Side-chain replacements in a nanobody designed against a RelE/ParE family toxin

The target was a type II toxin-antitoxin system toxin of the RelE/ParE family from Acetobacterium wieringae, and the sequence used may represent one domain of it. The site combined a strand, a loop and a helical surface with both hydrophobic and charged side chains. All structures and effects described here came from structure prediction, and no binding was measured.

Target sequence: MYKIEFYCDQNGKEPVLQYLEELACKNDKDSRIKLNKIRDYMKILKEHGTRAGEPYVKHIEGEIWELRPLRDRILFVGWDGNRFIWSYVKI

Starting nanobody (VHH) sequence: QVQLQESGGGLVQAGGSLRLSCAASGRTSKIYNMGWFRQAPGTEREFVAAINVFFDNEYYADSVKGRFTISIDKAKNTVYLQMNSLKPEDTAVYYCAASRRMPRGAPYEYWGQGTQVTVSS

Predicted starting complex, target first:
Amino acid sequence: MYKIEFYCDQNGKEPVLQYLEELACKNDKDSRIKLNKIRDYMKILKEHGTRAGEPYVKHIEGEIWELRPLRDRILFVGWDGNRFIWSYVKI
Amino acid sequence: QVQLQESGGGLVQAGGSLRLSCAASGRTSKIYNMGWFRQAPGTEREFVAAINVFFDNEYYADSVKGRFTISIDKAKNTVYLQMNSLKPEDTAVYYCAASRRMPRGAPYEYWGQGTQVTVSS
Repeated sequence: MYKIEFYCDQNGKEPVLQYLEELACKNDKDSRIKLNKIRDYMKILKEHGTRAGEPYVKHIEGEIWELRPLRDRILFVGWDGNRFIWSYVKI
Repeated sequence: QVQLQESGGGLVQAGGSLRLSCAASGRTSKIYNMGWFRQAPGTEREFVAAINVFFDNEYYADSVKGRFTISIDKAKNTVYLQMNSLKPEDTAVYYCAASRRMPRGAPYEYWGQGTQVTVSS
């Protein structure tokens, strides 16, 4: 299994986890579905790494990979030699 | 609204093992992080280990990596700390903590009473 972490900036901010918290707080069906899809993609990445391939992961550049668990959100993952770092969420 | 009860502390010889338990009760829905902190006399409370219960991610202080293992029984709302290869410097009061926040760096809102762990040489 691959180790996965969440990026934390120099000020202690954790953009991916903050986004996931926003989803968790909304208490509607769409937000629950989105949160669960992101968890499922993380599980796939833990089990298979980038070998899961498309449609789950797409290579962008160097050690940076793109995940699109949601139609309107892009999550970026980097590999640092030991672990995947979920670093950013883009609309 | 959330109560945490630690158990499993005690006296153990260096090189020995202990297993701490922390049972959560009350309004435990949407607890996203549970963890362990410790405080020796005259020191600041320090982080030991945590688990994110939504993603099952485990986090450890460098001083305990490879020796301590955090785990959770979600059906019982109980988190465990398996402490192996104990050293005298592990002597402290161990506190269970819980957070409804997803960010790892967010403050923990709920705390147990603590359980004493004493490691003799």

Residues were numbered sequentially along each chain, without an antibody numbering scheme. On the target, the site included strand residues I4, E5 and F6, loop residues E14 and N27, and helical residues from L17 to A24 and from L35 to K46. In the starting nanobody, CDR1 lay against target A24 and N27. In CDR2, F54 and F55 covered the helical surface around target L20, L35, R39 and M42, while N57 and Y59 reached the strand. CDR3 residues 101 to 105 ran past target E21 and E14. Each trial was built on and compared with the current lead, initially the starting design.

Trial 1, F54Y/R101N, was predicted to diminish binding. Binder F54 had rested against target L35 and R39, and binder R101 had formed a salt bridge with target E21. Tyrosine added a hydroxyl to the ring and asparagine removed the positive charge, but the variant could not be placed on the target with confidence, so neither change could be interpreted structurally.

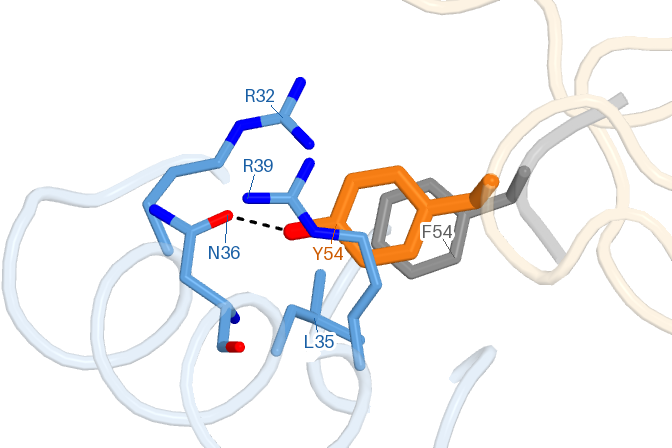
F54Y is shown with target R32, L35, N36 and R39, with the old side chain in gray, the new one in orange and target residues in blue. Only one of the repeated predictions is pictured each time, with dashes for its possible hydrogen bonds; only those that persist from model to model count as bonds in the text.

In trial 2, P103R/G105S, predicted affinity increased greatly. Proline at this CDR3 position had contacted only target E21. Arginine lay along target L17, Q18 and E21, hydrogen-bonded to Q18, and held E21 through both a salt bridge and a backbone hydrogen bond. Serine kept the backbone bond from position 105 to target E14 and added a second hydrogen bond. Binder R104 also gained contact with L17, while Y59 left target E5. A cation and a hydroxyl plausibly suited this acidic stretch, although their contributions were not separated. This variant became the current lead.

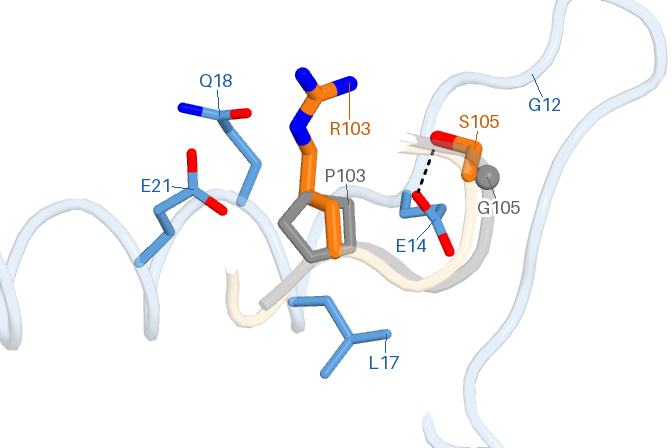
P103R and G105S are shown with target E14, L17, Q18 and E21.

Trial 3 introduced Y59S/R103D and ranked lower. Neither residue at CDR2 position 59 held a stable contact. Aspartate at 103 lost the arginine's interactions and put a negative charge near target E14, and binder R104 and S105 lost their hydrogen bonds to that glutamate. Charge repulsion was a likely cause, though Y59S may have contributed.

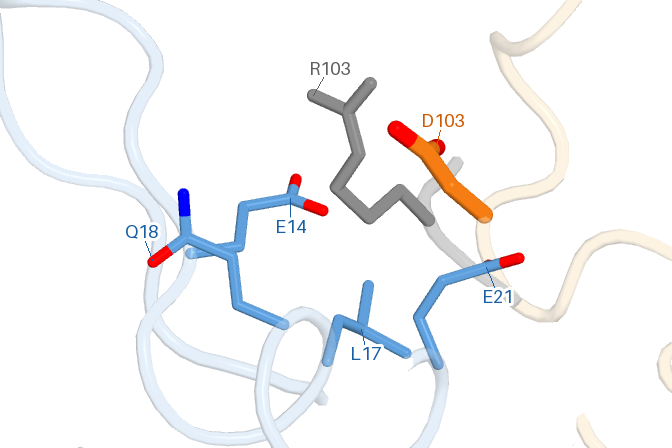
R103D is shown with target E14, L17, Q18 and E21.

R101H, in trial 4, was predicted to be neutral. Histidine still lay against target E21 and made a hydrogen bond in place of the salt bridge. This suggested that CDR3 position 101 did not need a full positive charge to engage the glutamate. The replacement was not adopted at this point.

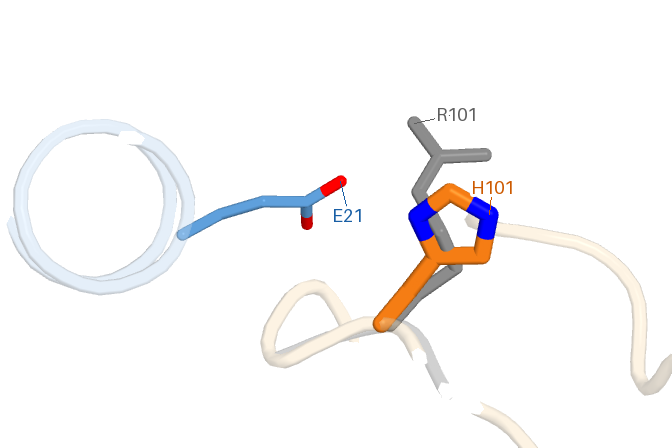
R101H is shown with target E21.

For F54L/N57D in trial 5, the predicted effect was negative. Leucine retained contact with target R39 but not L35. Binder N57 had hydrogen-bonded to target K46 and the backbone of I4, whereas aspartate made only a salt bridge to K46. In CDR3, R103 lost its salt bridge to target E21, and R104 lost its hold on E14 and L17. The new ion pair apparently did not offset these losses.

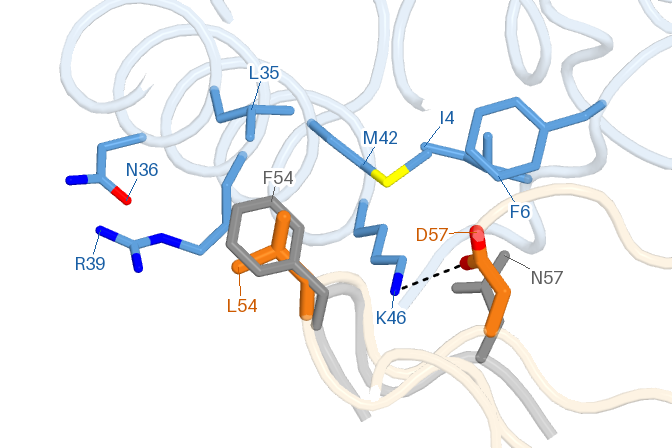
N57D and F54L are shown with target I4, F6, L35, R39 and K46.

Trial 6, F54G/R104Y, was predicted to diminish binding sharply. Without the phenyl ring, position 54 only grazed target R39. Tyrosine at 104 found no stable partner, whereas arginine had contacted target L17 and bonded to E14 through its backbone. Binder R103 also shifted its salt bridge from E21 to E14. Both CDR2 and CDR3 lost contacts, so the decline could not be assigned to one replacement.

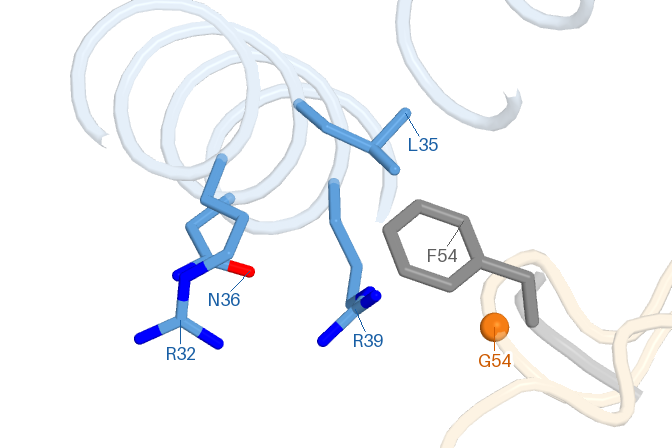
F54G is shown with target R32, L35, N36 and R39.

With R103V in trial 7, predicted affinity was essentially unchanged. Valine lost the salt bridge to target E21 and the hydrogen bond to Q18, but preserved the packing against L17, Q18 and E21 and the backbone bond to E21. Covering this helical surface therefore seemed to matter more than carrying a positive charge. The current lead kept its arginine.

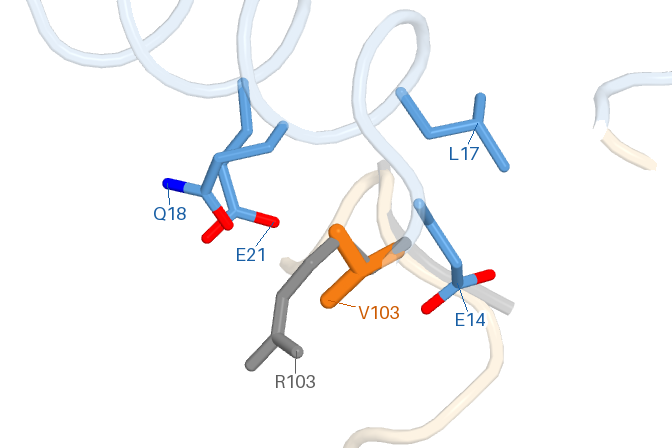
R103V is shown with target E14, L17, Q18 and E21.

Y59H, tested in trial 8, was predicted to be beneficial. Tyrosine had held no stable contact, and histidine only brushed target E5. Binder D56 gained a backbone hydrogen bond to target K46, while binder N57 and K30 lost their bonds to target K46 and N27, respectively. These small exchanges did not clearly explain the gain. H59 entered the current lead.

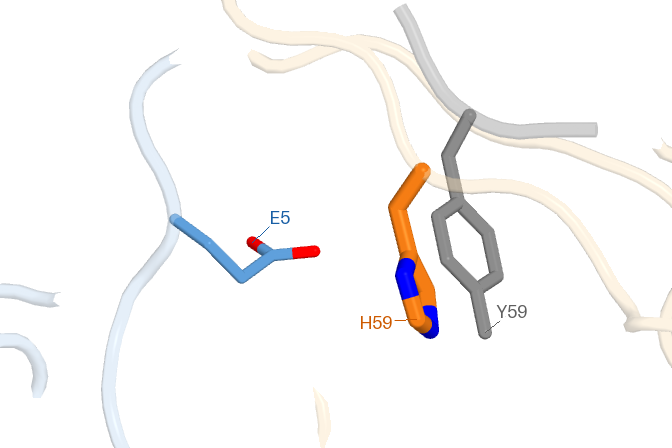
Y59H is shown with target E5.

Trial 9, D56E/M102N, ranked far lower. Binder M102 in CDR3 had packed against target L20, E21 and A24 and bonded to E21 through its backbone. The shorter, polar asparagine made only glancing contacts, as might be expected on a largely nonpolar patch. Glutamate at CDR2 position 56 lost the backbone bond to target K46, and hydrogen bonds from binder N57, R103 and R104 also disappeared. Either replacement could have contributed.

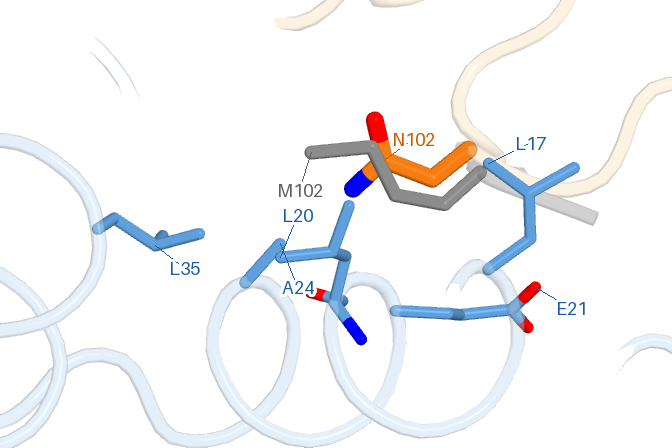
M102N is shown with target L17, L20, E21 and A24.

In trial 10, R103G, predicted affinity decreased. The arginine's packing and bonds at target Q18 and E21 gave way to marginal contacts, and binder S105 lost both hydrogen bonds to target E14. Since valine had been tolerated, the likely problem was the absence of a side chain to cover the helix, perhaps together with a more flexible loop.

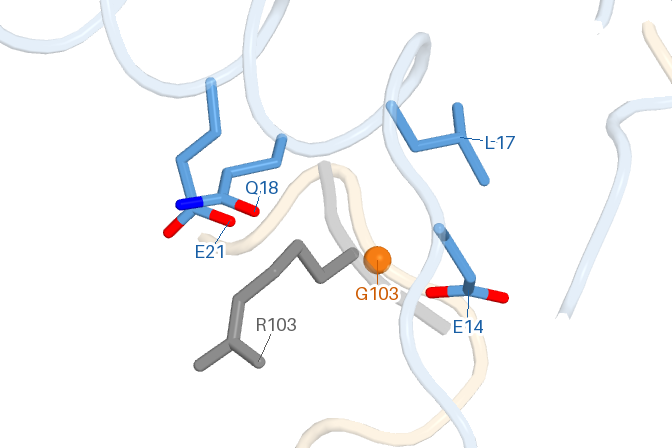
R103G is shown with target E14, L17, Q18 and E21.

Trial 11 made the replacement D56S, and the predicted effect was negligible. Serine kept the hydrogen bond to target K46, which came from the binder backbone and presumably did not need a carboxylate. Framework residue K74 of the binder came close to the similarly charged target R39. The current lead retained D56.

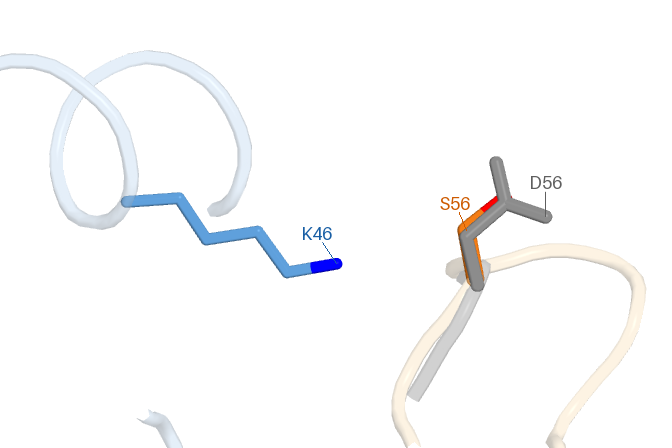
D56S is shown with target K46.

F54A, in trial 12, was predicted to be strongly deleterious. Phenylalanine had spanned target L35, N36 and R39, whereas alanine offered only a backbone hydrogen bond to R39. As a single replacement, this trial pointed directly to the value of the ring, which could cover both the leucine and the aliphatic part of the arginine.

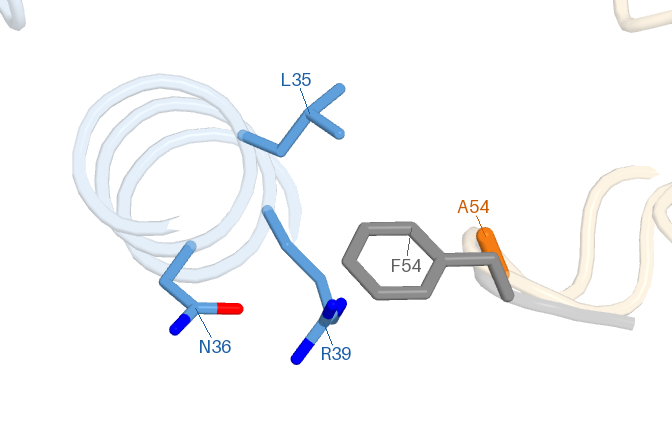
F54A is shown with target L35, N36 and R39.

Trial 13, M102L, was predicted to diminish binding. Leucine reproduced the methionine's contacts with target L20, E21 and A24, but the nanobody shifted on the target. Binder K30 gained hydrogen bonds around target A24, K26 and N27, while binder F55 lost contact with target I38 and R39 and binder N57 left the I4 backbone. Hydrophobicity alone seemed insufficient, and the flexible, unbranched methionine may have allowed CDR2 to seat better.

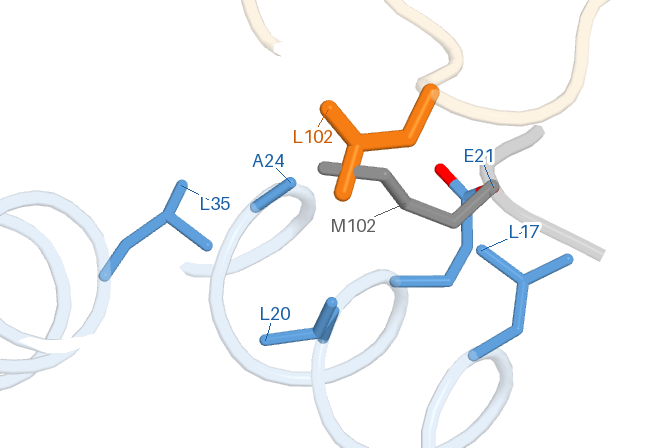
M102L is shown with target L17, L20, E21 and A24.

For R101M/M102T in trial 14, the predicted effect was strongly negative. Methionine at 101 lay against target E21 and C25 but could not form the salt bridge. Threonine at 102 hydrogen-bonded to the backbone of target L17 and E21 and still touched L20, but no longer reached A24. The result fitted a preference for a long nonpolar side chain at 102, although the loss of a polar partner for E21 at 101 may also have counted.

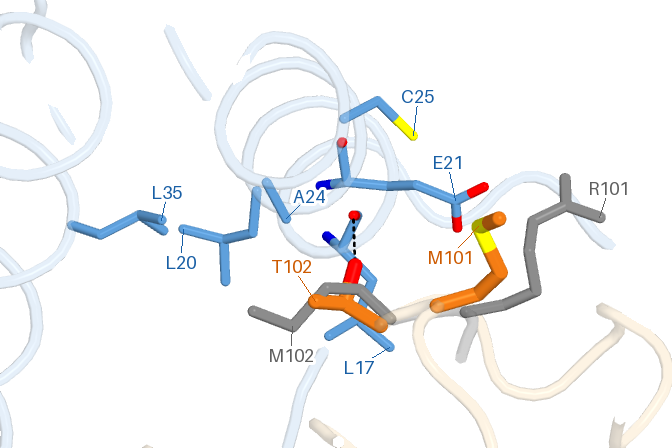
M102T and R101M are shown with target L17, L20, E21, A24 and C25.

With F55D in trial 15, predicted affinity decreased markedly. This CDR2 phenylalanine had sat among target L20, I38, R39 and M42. Aspartate kept the backbone bond to K46 but packed only against F6 and M42, and binder D56 and R104 lost hydrogen bonds. Despite the basic residues nearby, this hydrophobic surface appeared poorly suited to a small charged side chain.

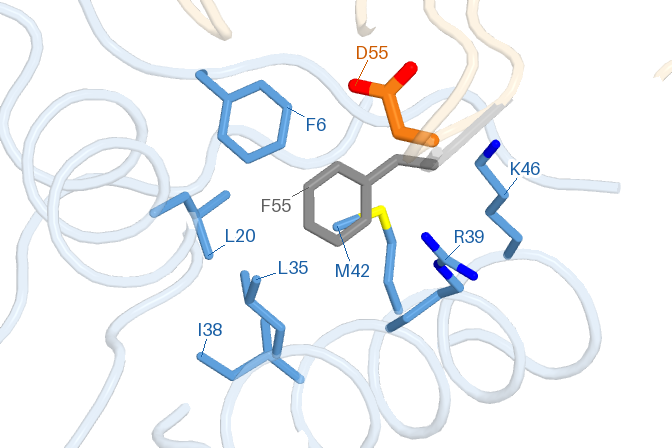
F55D is shown with target F6, L20, I38, R39, M42 and K46.

Trial 16, F54L/N57S, ranked much lower. Leucine contacted target L35 and R39 but missed N36. Serine kept the asparagine's bond to the target I4 backbone and its contact with F6, and also packed against I4. Binder R104 gained bonds to target F6 and E14, while R103 lost its bond to Q18. These contacts did not account for so large a decline, though both variants containing F54L had fared poorly.

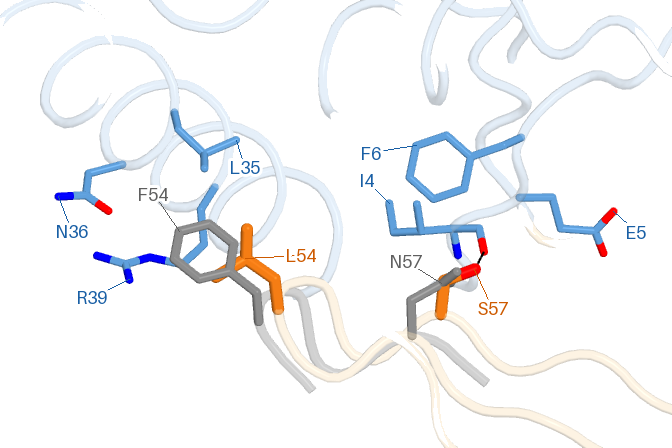
N57S and F54L are shown with target I4, F6, L35, N36 and R39.

R104H, in trial 17, was predicted to be deleterious. In the current lead, this CDR3 arginine formed a salt bridge with target E5, a backbone bond to E14 and a contact with L17. Histidine sustained none of them, and binder D56, N57 and R103 each lost a hydrogen bond. As with tyrosine earlier, the ring probably lacked the flexible reach and charge that suited this position.

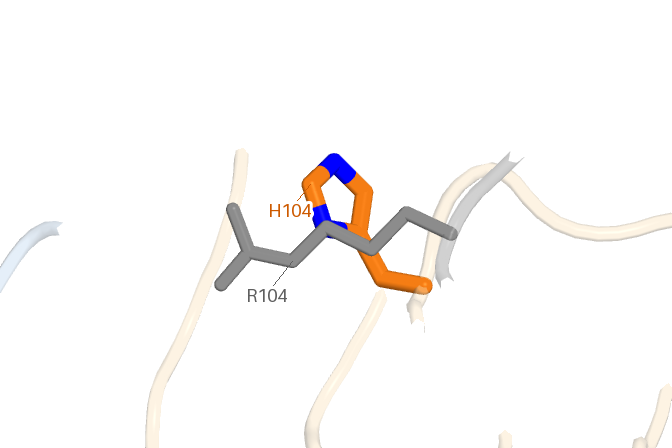
R104H is shown with the old binder overlaid on the new pose and no target residue near enough to be drawn.

Trial 18, E58P, was predicted to boost binding. The CDR2 glutamate had only skimmed target E5, and proline made no stable contact, while binder K74 moved near target R39. No new favorable contact explained the gain. Removing a negative charge near E5 or stiffening the backbone were possible reasons. P58 was carried into the current lead.

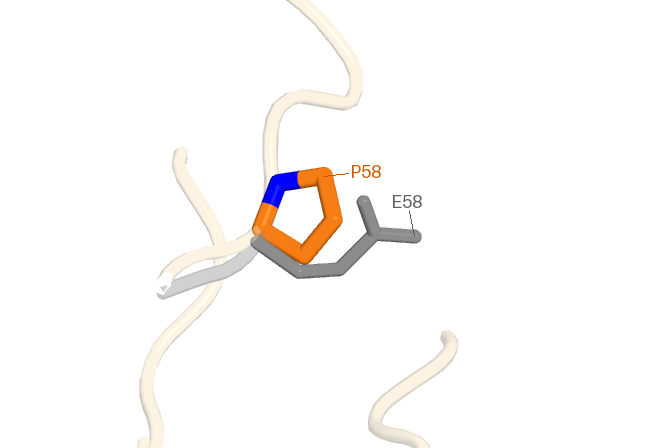
E58P is shown with no target residue near enough to be drawn.

In trial 19, N57V/R101H, the predicted effect was positive. Valine exchanged the hydrogen bond to the target I4 backbone for nonpolar packing against I4 and F6. Histidine again replaced the salt bridge to target E21 with a hydrogen bond. Binder K65 no longer lay near the like-charged target R83, while binder R103 lost bonds to E14 and Q18. R101H alone had been neutral in an earlier lead, so valine was the likelier source of the gain, although it was not tested separately. Both replacements were kept.

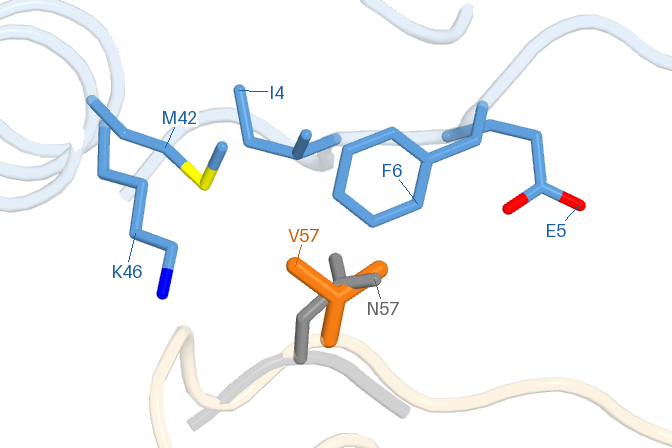
N57V is shown with target I4, E5, F6, M42 and K46.

The best design overall carried N57V/E58P/Y59H/R101H/P103R/G105S. Its predicted binding was far stronger than that of the start, and its interface was modelled with confidence.

Final nanobody sequence: QVQLQESGGGLVQAGGSLRLSCAASGRTSKIYNMGWFRQAPGTEREFVAAINVFFDVPHYADSVKGRFTISIDKAKNTVYLQMNSLKPEDTAVYYCAASRHMRRSAPYEYWGQGTQVTVSS

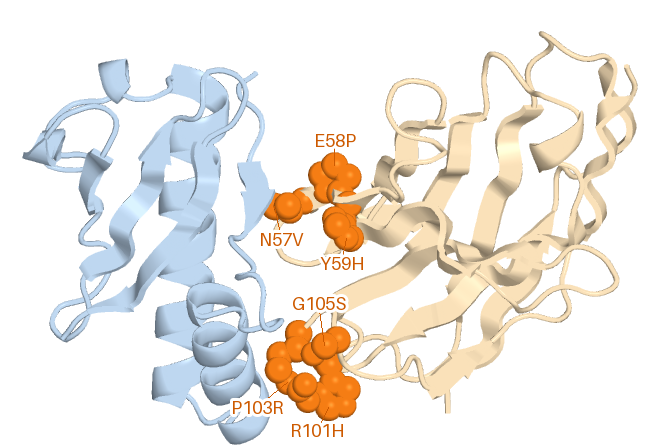
The final complex is shown with the target in pale blue, the binder in pale orange and the side chains that differ from the start as orange spheres.

Overall, the predictions favored a binder that covered the target's hydrophobic surface and met its glutamates with polar groups. Phenylalanines at binder positions 54 and 55 carried the contact with target L20, L35, I38, R39 and M42, and valine at 57 appeared to suit I4 and F6. Methionine was preferred at 102, against target L20 and A24, and arginine at 104, near E5, E14 and L17. Position 101 accepted arginine or histidine as a partner for E21, position 103 accepted arginine or valine against the helix, and position 56 accepted aspartate or serine. Proline at 58 and histidine at 59 were favored without firm target contacts, while serine at 105 was supported only alongside R103. The predictions argued against shrinking either phenylalanine, putting a charge at 55, placing branched or short polar residues at 102, using glycine or an acid at 103, and replacing R104 with an aromatic ring.